# Mutations in a nanobody designed against a DUF5615 domain-containing protein

The surface covered by the binder spans strands, helices and connecting loops of the target, a DUF5615 domain-containing protein from Alphaproteobacteria. The binder is a 118-residue nanobody with three variable loops, CDR1, CDR2 and CDR3. All structures and binding outcomes come from a prediction model's assessment of each interface, not from measurement.

Target sequence: MRLLADENVPYPAIAALRSDGHDVISVAELSPGSADTDIFDWAIRDDRIILTFDKDFGEIARQTPASAQSGVILLRGAMPPPPDVGRHFVEAINARTDWKGYFSVIEPNRVRRWPLRLI

Starting binder: QVQLVESGGGLVQAGGSLRLSCAASRSDVFIIKMGWYRQAPGKQRELVADINLFDKTNYADSVKGRFTIARDNAKNTAYLQMNSLKPEDTAVYYCNAIVSTPTVLDLWGQGTQVTVSS

Modelled complex:
Amino acid sequence: MRLLADENVPYPAIAALRSDGHDVISVAELSPGSADTDIFDWAIRDDRIILTFDKDFGEIARQTPASAQSGVILLRGAMPPPPDVGRHFVEAINARTDWKGYFSVIEPNRVRRWPLRLI
Amino acid sequence: QVQLVESGGGLVQAGGSLRLSCAASRSDVFIIKMGWYRQAPGKQRELVADINLFDKTNYADSVKGRFTIARDNAKNTAYLQMNSLKPEDTAVYYCNAIVSTPTVLDLWGQGTQVTVSS
Repeated sequence: MRLLADENVPYPAIAALRSDGHDVISVAELSPGSADTDIFDWAIRDDRIILTFDKDFGEIARQTPASAQSGVILLRGAMPPPPDVGRHFVEAINARTDWKGYFSVIEPNRVRRWPLRLI
Repeated sequence: QVQLVESGGGLVQAGGSLRLSCAASRSDVFIIKMGWYRQAPGKQRELVADINLFDKTNYADSVKGRFTIARDNAKNTAYLQMNSLKPEDTAVYYCNAIVSTPTVLDLWGQGTQVTVSS
């Protein structure tokens, strides 16, 4: 899957997703300090789903009409133990193929989802 | 395949100017970052300048104030304006680009010689 990870996504999650064959761009690696509006524009222009650990960024994205053209995945909850952290998120992300158009929250024991407002 | 097409090198006297250009061979690629590295004989390749999709720039300390990088999104092209050239700027200059098509690729040009004579 094609993902754009904001600066708050820990490297172990990025590394695990890449090792599983996902195409993950890290904002921290390529354009640190990018504004939220730039990250939304990037995701839409490059057809990527936004991945974030920041609930405040996720809520702003949910209220932003442009984000509906890609999709947002918010990672929440206590981090699993270090050996399991990557596997947990890889399994959750691989469980679905319909992330586009949704604001999704991945928690330790469930996934919650809401349709984003489409333009 | 996407290739980088480089131009603009050559021989120039110290204090002179050159402008390098680097273009992606296809228009349907998404350019994340473009820039130049240089390598002088017997030295390691070093970053000179780069520019990302939001026009944020980085420069090596040795070229700050003398070199300017810019891009033209419509042409998938970056330009390096090199002013106040010094003999120590003599090197092969390699264009580098990080592109998405649809996977992320790290592309290198063939290199262009810049020679600054005293």

Numbering is sequential along each chain and does not follow an antibody scheme. Each step mutates the parent sequence, the best design so far, and is compared with it.

## Step 1: L53Q, F54Y and S100R

L53Q and F54Y add polarity to CDR2, and S100R adds charge to CDR3. The starting binder has no reliable placement on the target, so its contacts are unknown. Benchmarked against the parent sequence, the variant ranks lower for predicted binding. Its placement is also uncertain, and it is discarded.

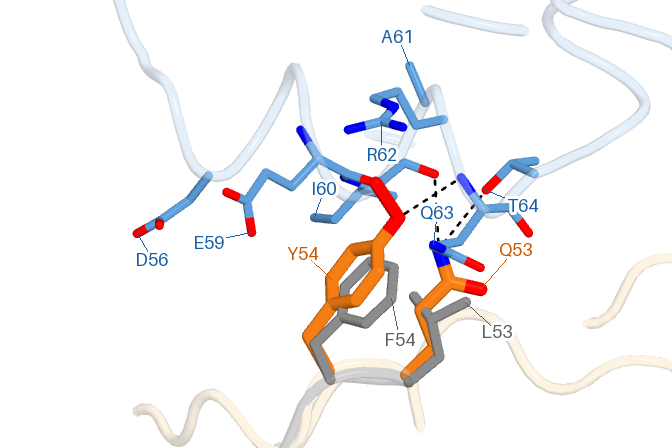
F54Y and L53Q near target E59, R62 and Q63, with the old binder overlaid on the new pose, old side chains gray, new ones orange and target residues blue. Only one of the repeated predictions is pictured each time, with dashes for its possible hydrogen bonds; the text follows the consensus of the predictions, so the two can differ.

## Step 2: I32R and N52Y

I32R makes a hydrophobic CDR1 residue cationic, and N52Y enlarges a CDR2 residue. Neither original has known contacts. With these mutations, the binder is predicted to grip the target worse. No dependable pose emerges, and neither is kept.

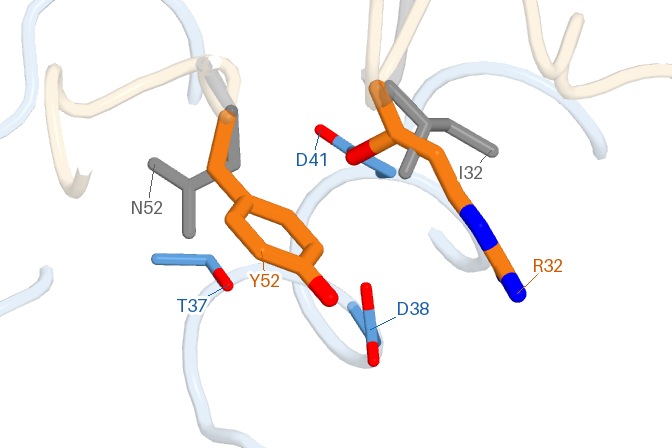
I32R and N52Y near target T37, D38 and D41, with the old binder overlaid on the new pose.

## Step 3: I32A, K56S and S100R

I32A and K56S shorten side chains in CDR1 and CDR2, while S100R lengthens one in CDR3. Their original partners are undefined. The variant shows reduced predicted binding and is dropped. There are no trustworthy contacts to explain why.

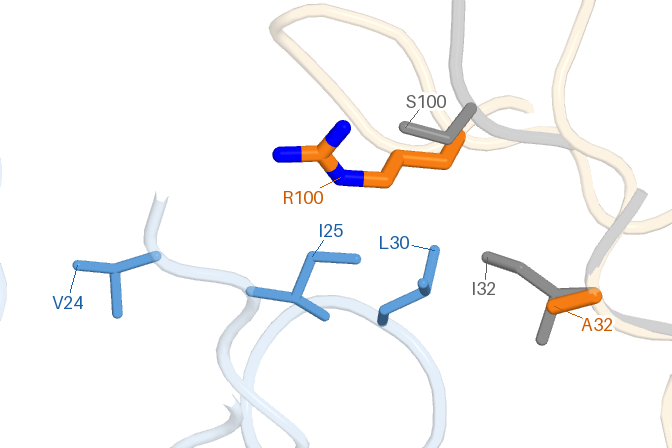
S100R and I32A near target V24, I25 and L30, with the old binder overlaid on the new pose.

## Step 4: F30W, I32D and T103A

F30W and I32D bring a larger ring and an acid into CDR1, and T103A removes a CDR3 hydroxyl, all at positions without assigned contacts. Introduced together, they are a setback for modelled binding. The pose stays unresolved, and the parent sequence stands.

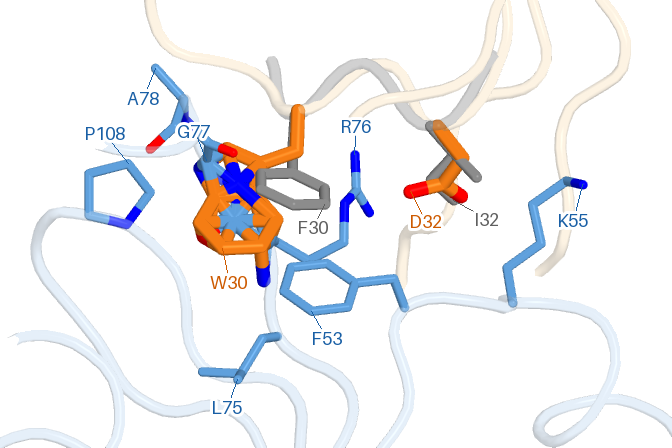
F30W and I32D near target F53, K55 and R76, with the old binder overlaid on the new pose.

## Step 5: S100N and P102M

In CDR3, which has no established contacts, S100N adds an amide and P102M lifts proline's backbone constraint. Given this pair, the model expects diminished binding. The binder still has no clear position, and the pair is discarded.

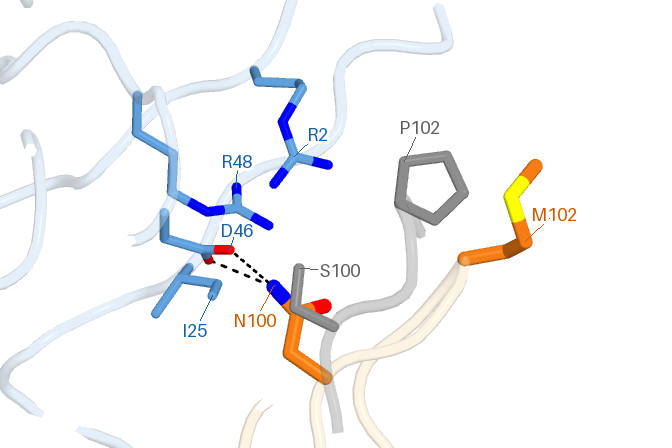
S100N and P102M near target R2, I25, D46 and R48.

## Step 6: L53Q, P102T and V104H

L53Q in CDR2 and P102T and V104H in CDR3 replace nonpolar residues of unknown contacts with polar ones. Against the parent sequence, the variant ranks far higher for predicted binding, and all three mutations are carried forward.

The binder now adopts a well-defined pose. Its Q53 packs against target W42 and hydrogen-bonds to R45, while its T102 makes a backbone hydrogen bond to target R2. Binder H104 rests on target I25 and bonds to D23 through both backbone and side chain.

Histidine plausibly suits this strand because its ring can engage a carboxylate while covering a hydrophobic neighbor. No single mutation can take the credit, and L53Q also appears in step 1 without a gain.

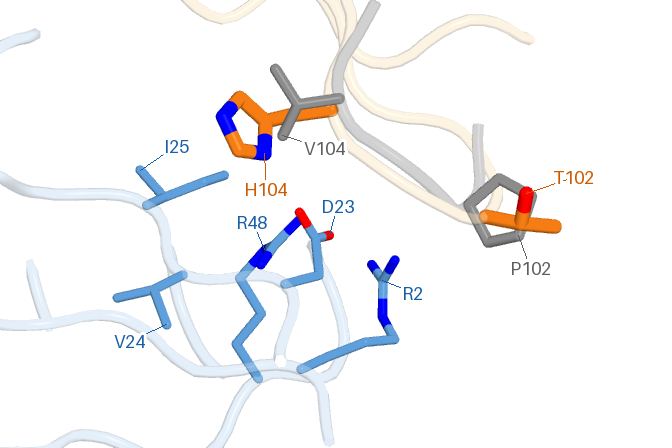
V104H and P102T near target R2, D23, V24 and I25.

## Step 7: N52S and H104I

N52S shortens the CDR2 residue that hydrogen-bonds to target S31. H104I replaces the CDR3 ring that engages target D23 and I25. With both, the binder is predicted to grip far worse, and they are rejected. The pose becomes uncertain, possibly because isoleucine's side chain cannot hydrogen-bond to D23, although N52S may contribute.

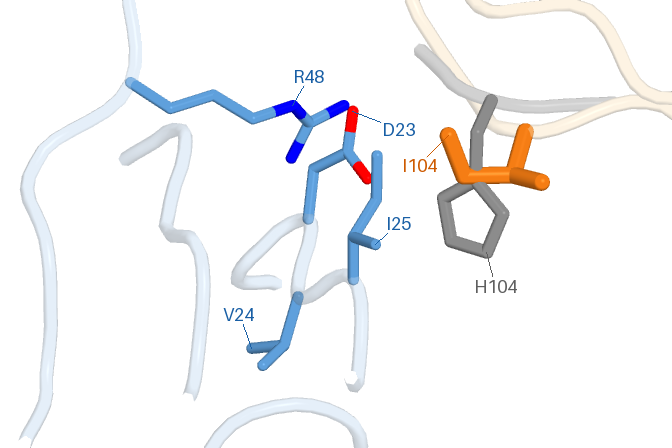
H104I near target D23, V24, I25 and R48.

## Step 8: Q53M and F54Y

In CDR2, Q53M removes the amide beside target W42 and R45, and F54Y adds a hydroxyl to the ring lying against target D38 and W42. The variant shows greatly reduced predicted binding and is dropped. No reliable pose remains. Lost polarity at binder position 53 or crowding at 54 could be responsible.

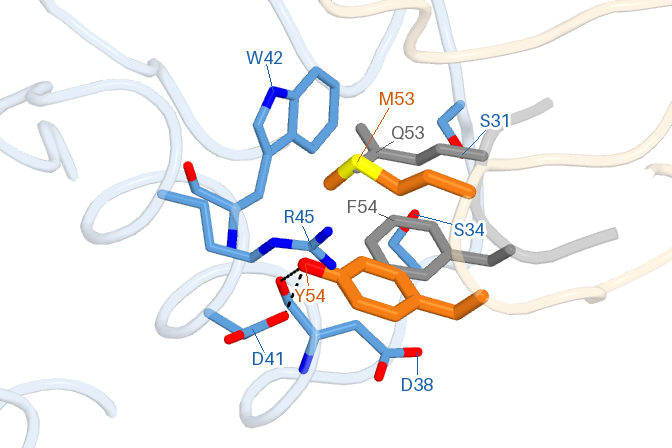
F54Y and Q53M near target D38, W42 and R45.

## Step 9: N52T and Q53Y

N52T alters the CDR2 partner of target S31, and Q53Y puts an aromatic ring where glutamine meets target W42 and R45. The pair is a major setback for modelled binding and is not kept. The placement is again unclear, perhaps because tyrosine is too bulky for glutamine's site.

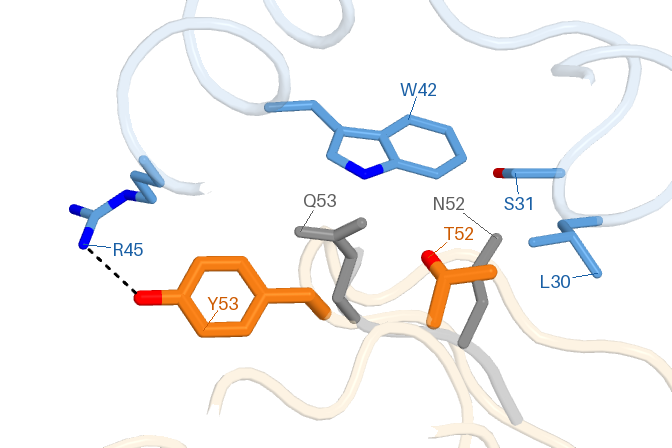
Q53Y and N52T near target L30, S31, W42 and R45.

## Step 10: I32S and T102V

I32S shrinks the CDR1 residue packed against target L30 and W42. T102V removes a hydroxyl from the CDR3 residue whose backbone bonds to target R2. Given these mutations, the model expects diminished binding, so the parent sequence stands. The pose is no longer dependable. Serine probably covers the hydrophobic patch poorly, though valine's effect is not separated.

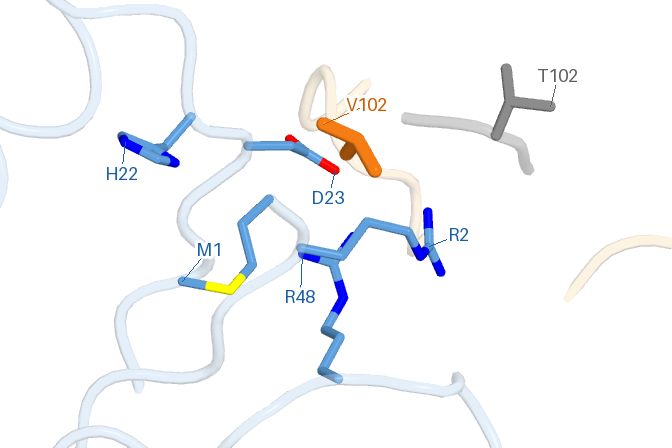
T102V near target R2, D23 and R48, with the variant overlaid on the earlier design's pose.

## Step 11: F30I and I31V

Both mutations reduce CDR1 side chains. Binder F30 packs against target W42, R45 and D46, whereas binder I31 has no persistent contact. Compared with the parent sequence, the variant ranks higher for predicted binding, and both mutations are adopted.

Binder I30 keeps target R45 and D46 but leaves W42, and binder V31 has no steady partner either. A compact branched side chain may fit this helix better, but the contacts alone do not explain the gain.

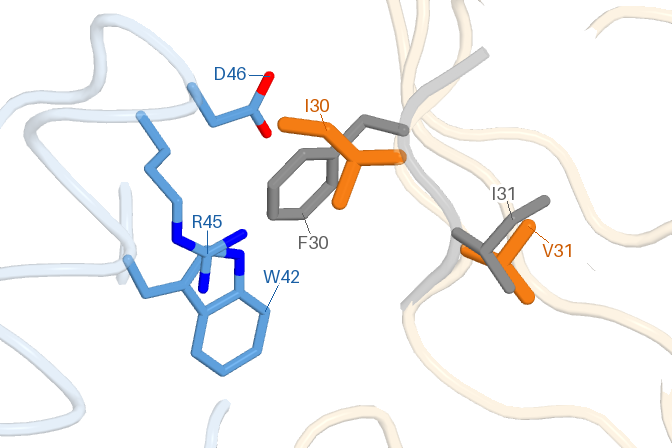
F30I and I31V near target W42, R45 and D46.

## Step 12: N52T and D106N

N52T replaces the CDR2 amide bonded to target S31, and D106N neutralizes a CDR3 residue with no lasting target contact. With this pair, the binder is predicted to grip better, and the variant becomes the parent sequence.

Binder T52 only grazes target L30 and S31, and binder N106 gains no stable contact, leaving the improvement unexplained. The S31 hydrogen bond appears dispensable, and the tolerance of T52 suggests that Q53Y is the liability in step 9.

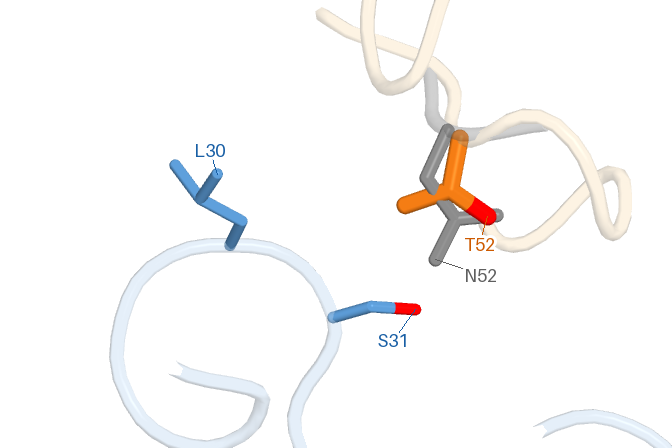
N52T near target L30 and S31.

## Step 13: T52N and Q53L

These mutations restore the starting CDR2. In the parent sequence, T52 brushes target L30 and S31, and Q53 packs on target W42, now without a steady bond to R45. The variant shows sharply reduced predicted binding and is discarded.

Binder N52 regains its bond to target S31 and binder L53 still touches W42, but binder I30 loses target R45. Because N52 is present in earlier well-placed designs, leucine is the likelier cause. Glutamine's polar tip may better suit the charged surroundings of W42.

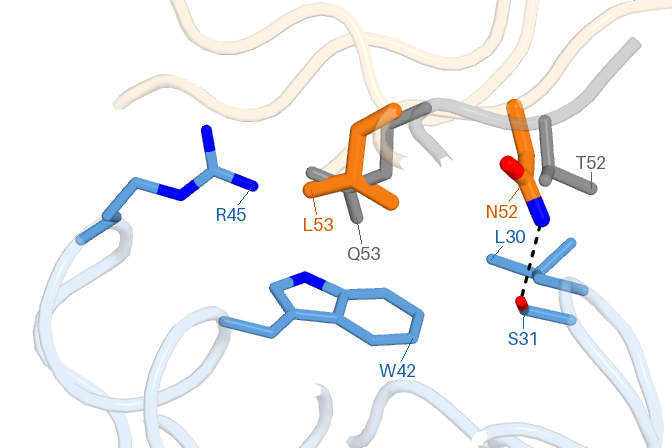
Q53L and T52N near target L30, S31, W42 and R45.

## Step 14: I30M, K56D and T102V

I30M alters the CDR1 contact with target R45 and D46. K56D reverses the charge of a CDR2 residue bonded to the backbone of target P32, and T102V changes the CDR3 partner of target R2. Together they are a large setback for modelled binding, and none is kept. The pose is unresolved. Aspartate cannot replace lysine as a hydrogen-bond donor, which is one possible cause.

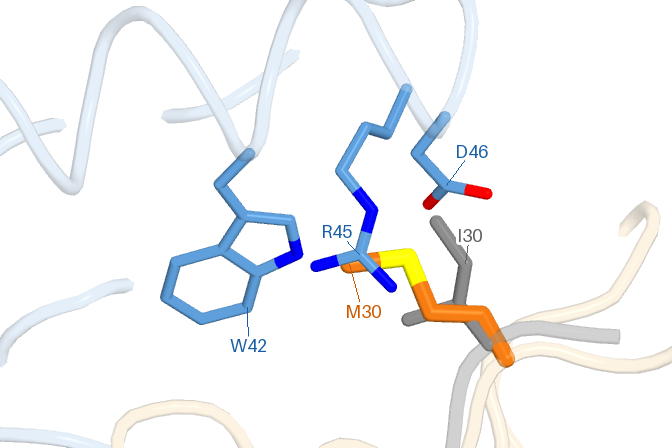
I30M near target W42, R45 and D46.

## Step 15: F54M and S100P

F54M removes the CDR2 ring packed on target D38 and W42. S100P replaces the CDR3 serine that hydrogen-bonds to target D46 and R48. Given both, the model expects greatly diminished binding, and they are dropped. With no clear pose, the loss could reflect either weaker aromatic packing or proline's rigidity and missing hydroxyl.

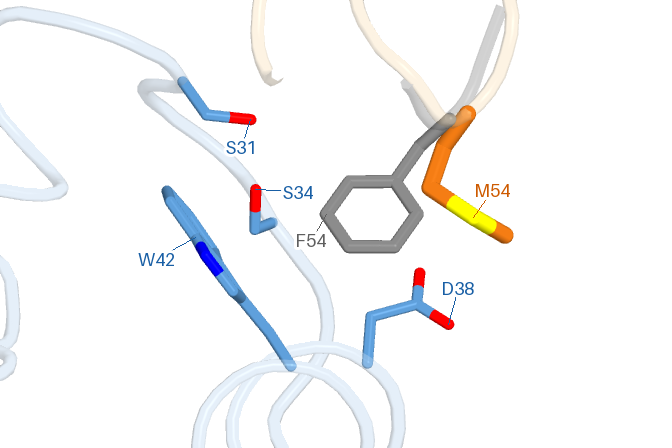
F54M near target S34, D38 and W42, with the variant overlaid on the earlier design's pose.

## Step 16: T102Q and H104L

In CDR3, T102Q lengthens the residue bonded to target R2, and H104L removes the ring at target D23 and I25. Benchmarked against the parent sequence, the variant ranks far lower for predicted binding and is rejected.

Binder Q102 retains the backbone bond, and binder L104 still packs on I25, but its bonds to D23 are gone. Binder T103 also loses target D23, and binder I32 loses target I25. Histidine probably helps seat the surrounding interface.

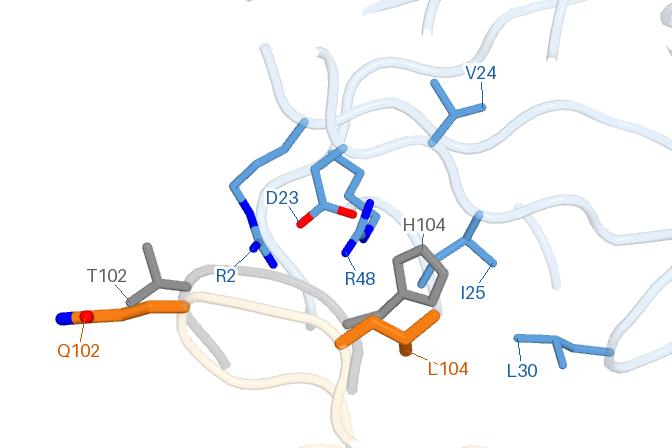
H104L and T102Q near target R2, D23, I25 and L30.

## Step 17: T102D and H104F

T102D places an acid at the CDR3 contact with target R2, and H104F offers target D23 and I25 a nonpolar ring. With these mutations, the binder is predicted to grip far worse, so neither is retained.

The backbone bond to R2 and the packing on I25 persist, but binder F104 and T103 both lack contact with D23. An aromatic ring therefore seems insufficient without histidine's hydrogen-bonding ability, although T102D may add to the loss.

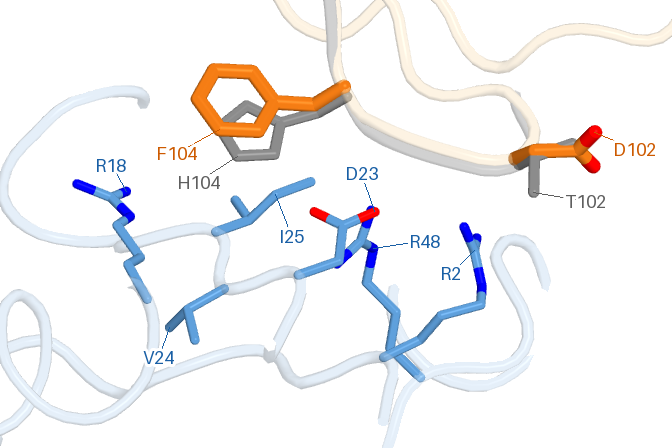
H104F and T102D near target R2, D23, I25 and R48.

## Step 18: S100R and T103R

Arginines replace CDR3 residues S100, bonded to target D46 and R48, and T103, packed on target D23. The variant shows much weaker predicted binding and is discarded. It has no dependable placement. Despite the nearby aspartates, the long cationic side chains may be crowded or repelled by target R2 and R48.

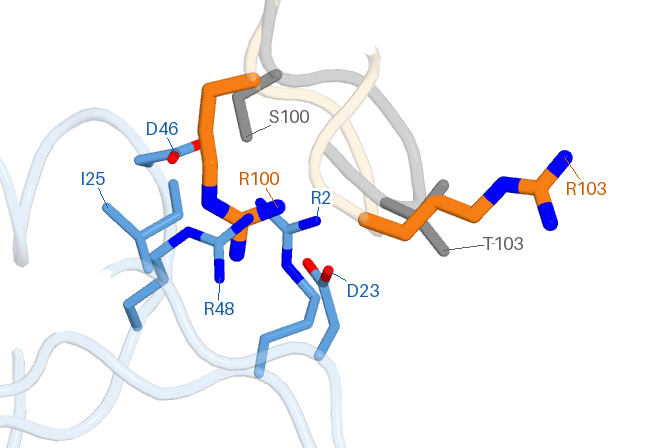
S100R and T103R near target R2, D23, D46 and R48, with the variant overlaid on the earlier design's pose.

## Step 19: I32F, S100D and T103S

I32F enlarges the CDR1 residue on target I25, L30 and W42. In CDR3, S100D puts an acid beside target D46 and R48, and T103S trims the residue against target D23. The combination is a major setback for modelled binding and is not adopted. The pose is uncertain, with overpacking by phenylalanine and repulsion from D46 both plausible.

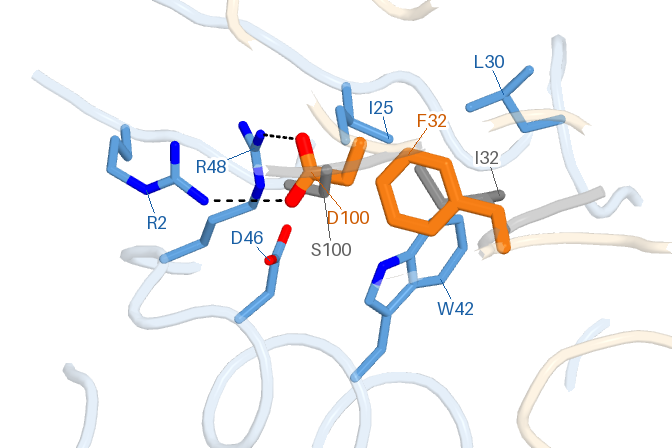
S100D and I32F near target I25, L30, W42, D46 and R48.

## The final design and what the target favors

The best design comes from step 12 and carries F30I, I31V, N52T, L53Q, P102T, V104H and D106N. It has a confidently modelled interface and far better predicted binding than the start.

Final binder: QVQLVESGGGLVQAGGSLRLSCAASRSDVIVIKMGWYRQAPGKQRELVADITQFDKTNYADSVKGRFTIARDNAKNTAYLQMNSLKPEDTAVYYCNAIVSTTTHLNLWGQGTQVTVSS

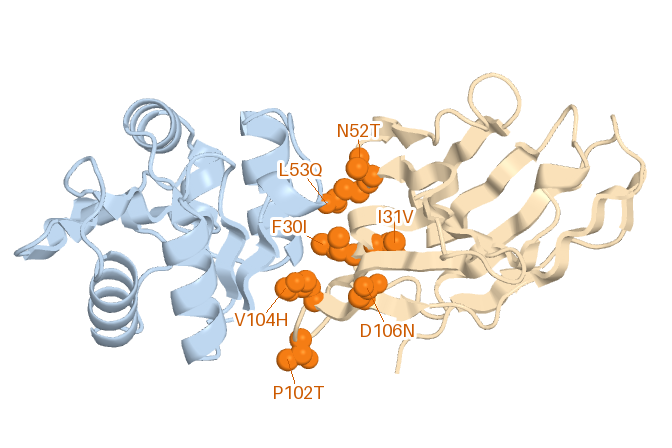
The final complex, with the target pale blue, the binder pale orange and side chains that differ from the start shown as orange spheres.

Every step combines mutations, so preferences at single positions are inferences. Along the target's strands, the predictions favor hydrogen bonding from CDR3. Binder H104 pairs with target D23 while covering I25, supported by binder T103 against D23 and by backbone bonds from binder T101 and T102 to target R2. A small, neutral hydroxyl at binder S100 suits the opposite charges of target D46 and R48.

Across the helices, the predictions favor medium-sized hydrophobic side chains: binder I32 on target I25, L30 and W42, binder I98 on target L30, and binder I30 on target R45 and D46. In CDR2, they favor polar Q53 and aromatic F54 against target W42, with F54 also covering D38 and K56 donating a hydrogen bond to the target P32 backbone.

The substitutions to avoid are those that recur with weaker predicted binding: nonpolar replacements for binder H104, hydrophobic or aromatic replacements for Q53, charged, larger or proline replacements for S100, and charge or a marked change of size at I32.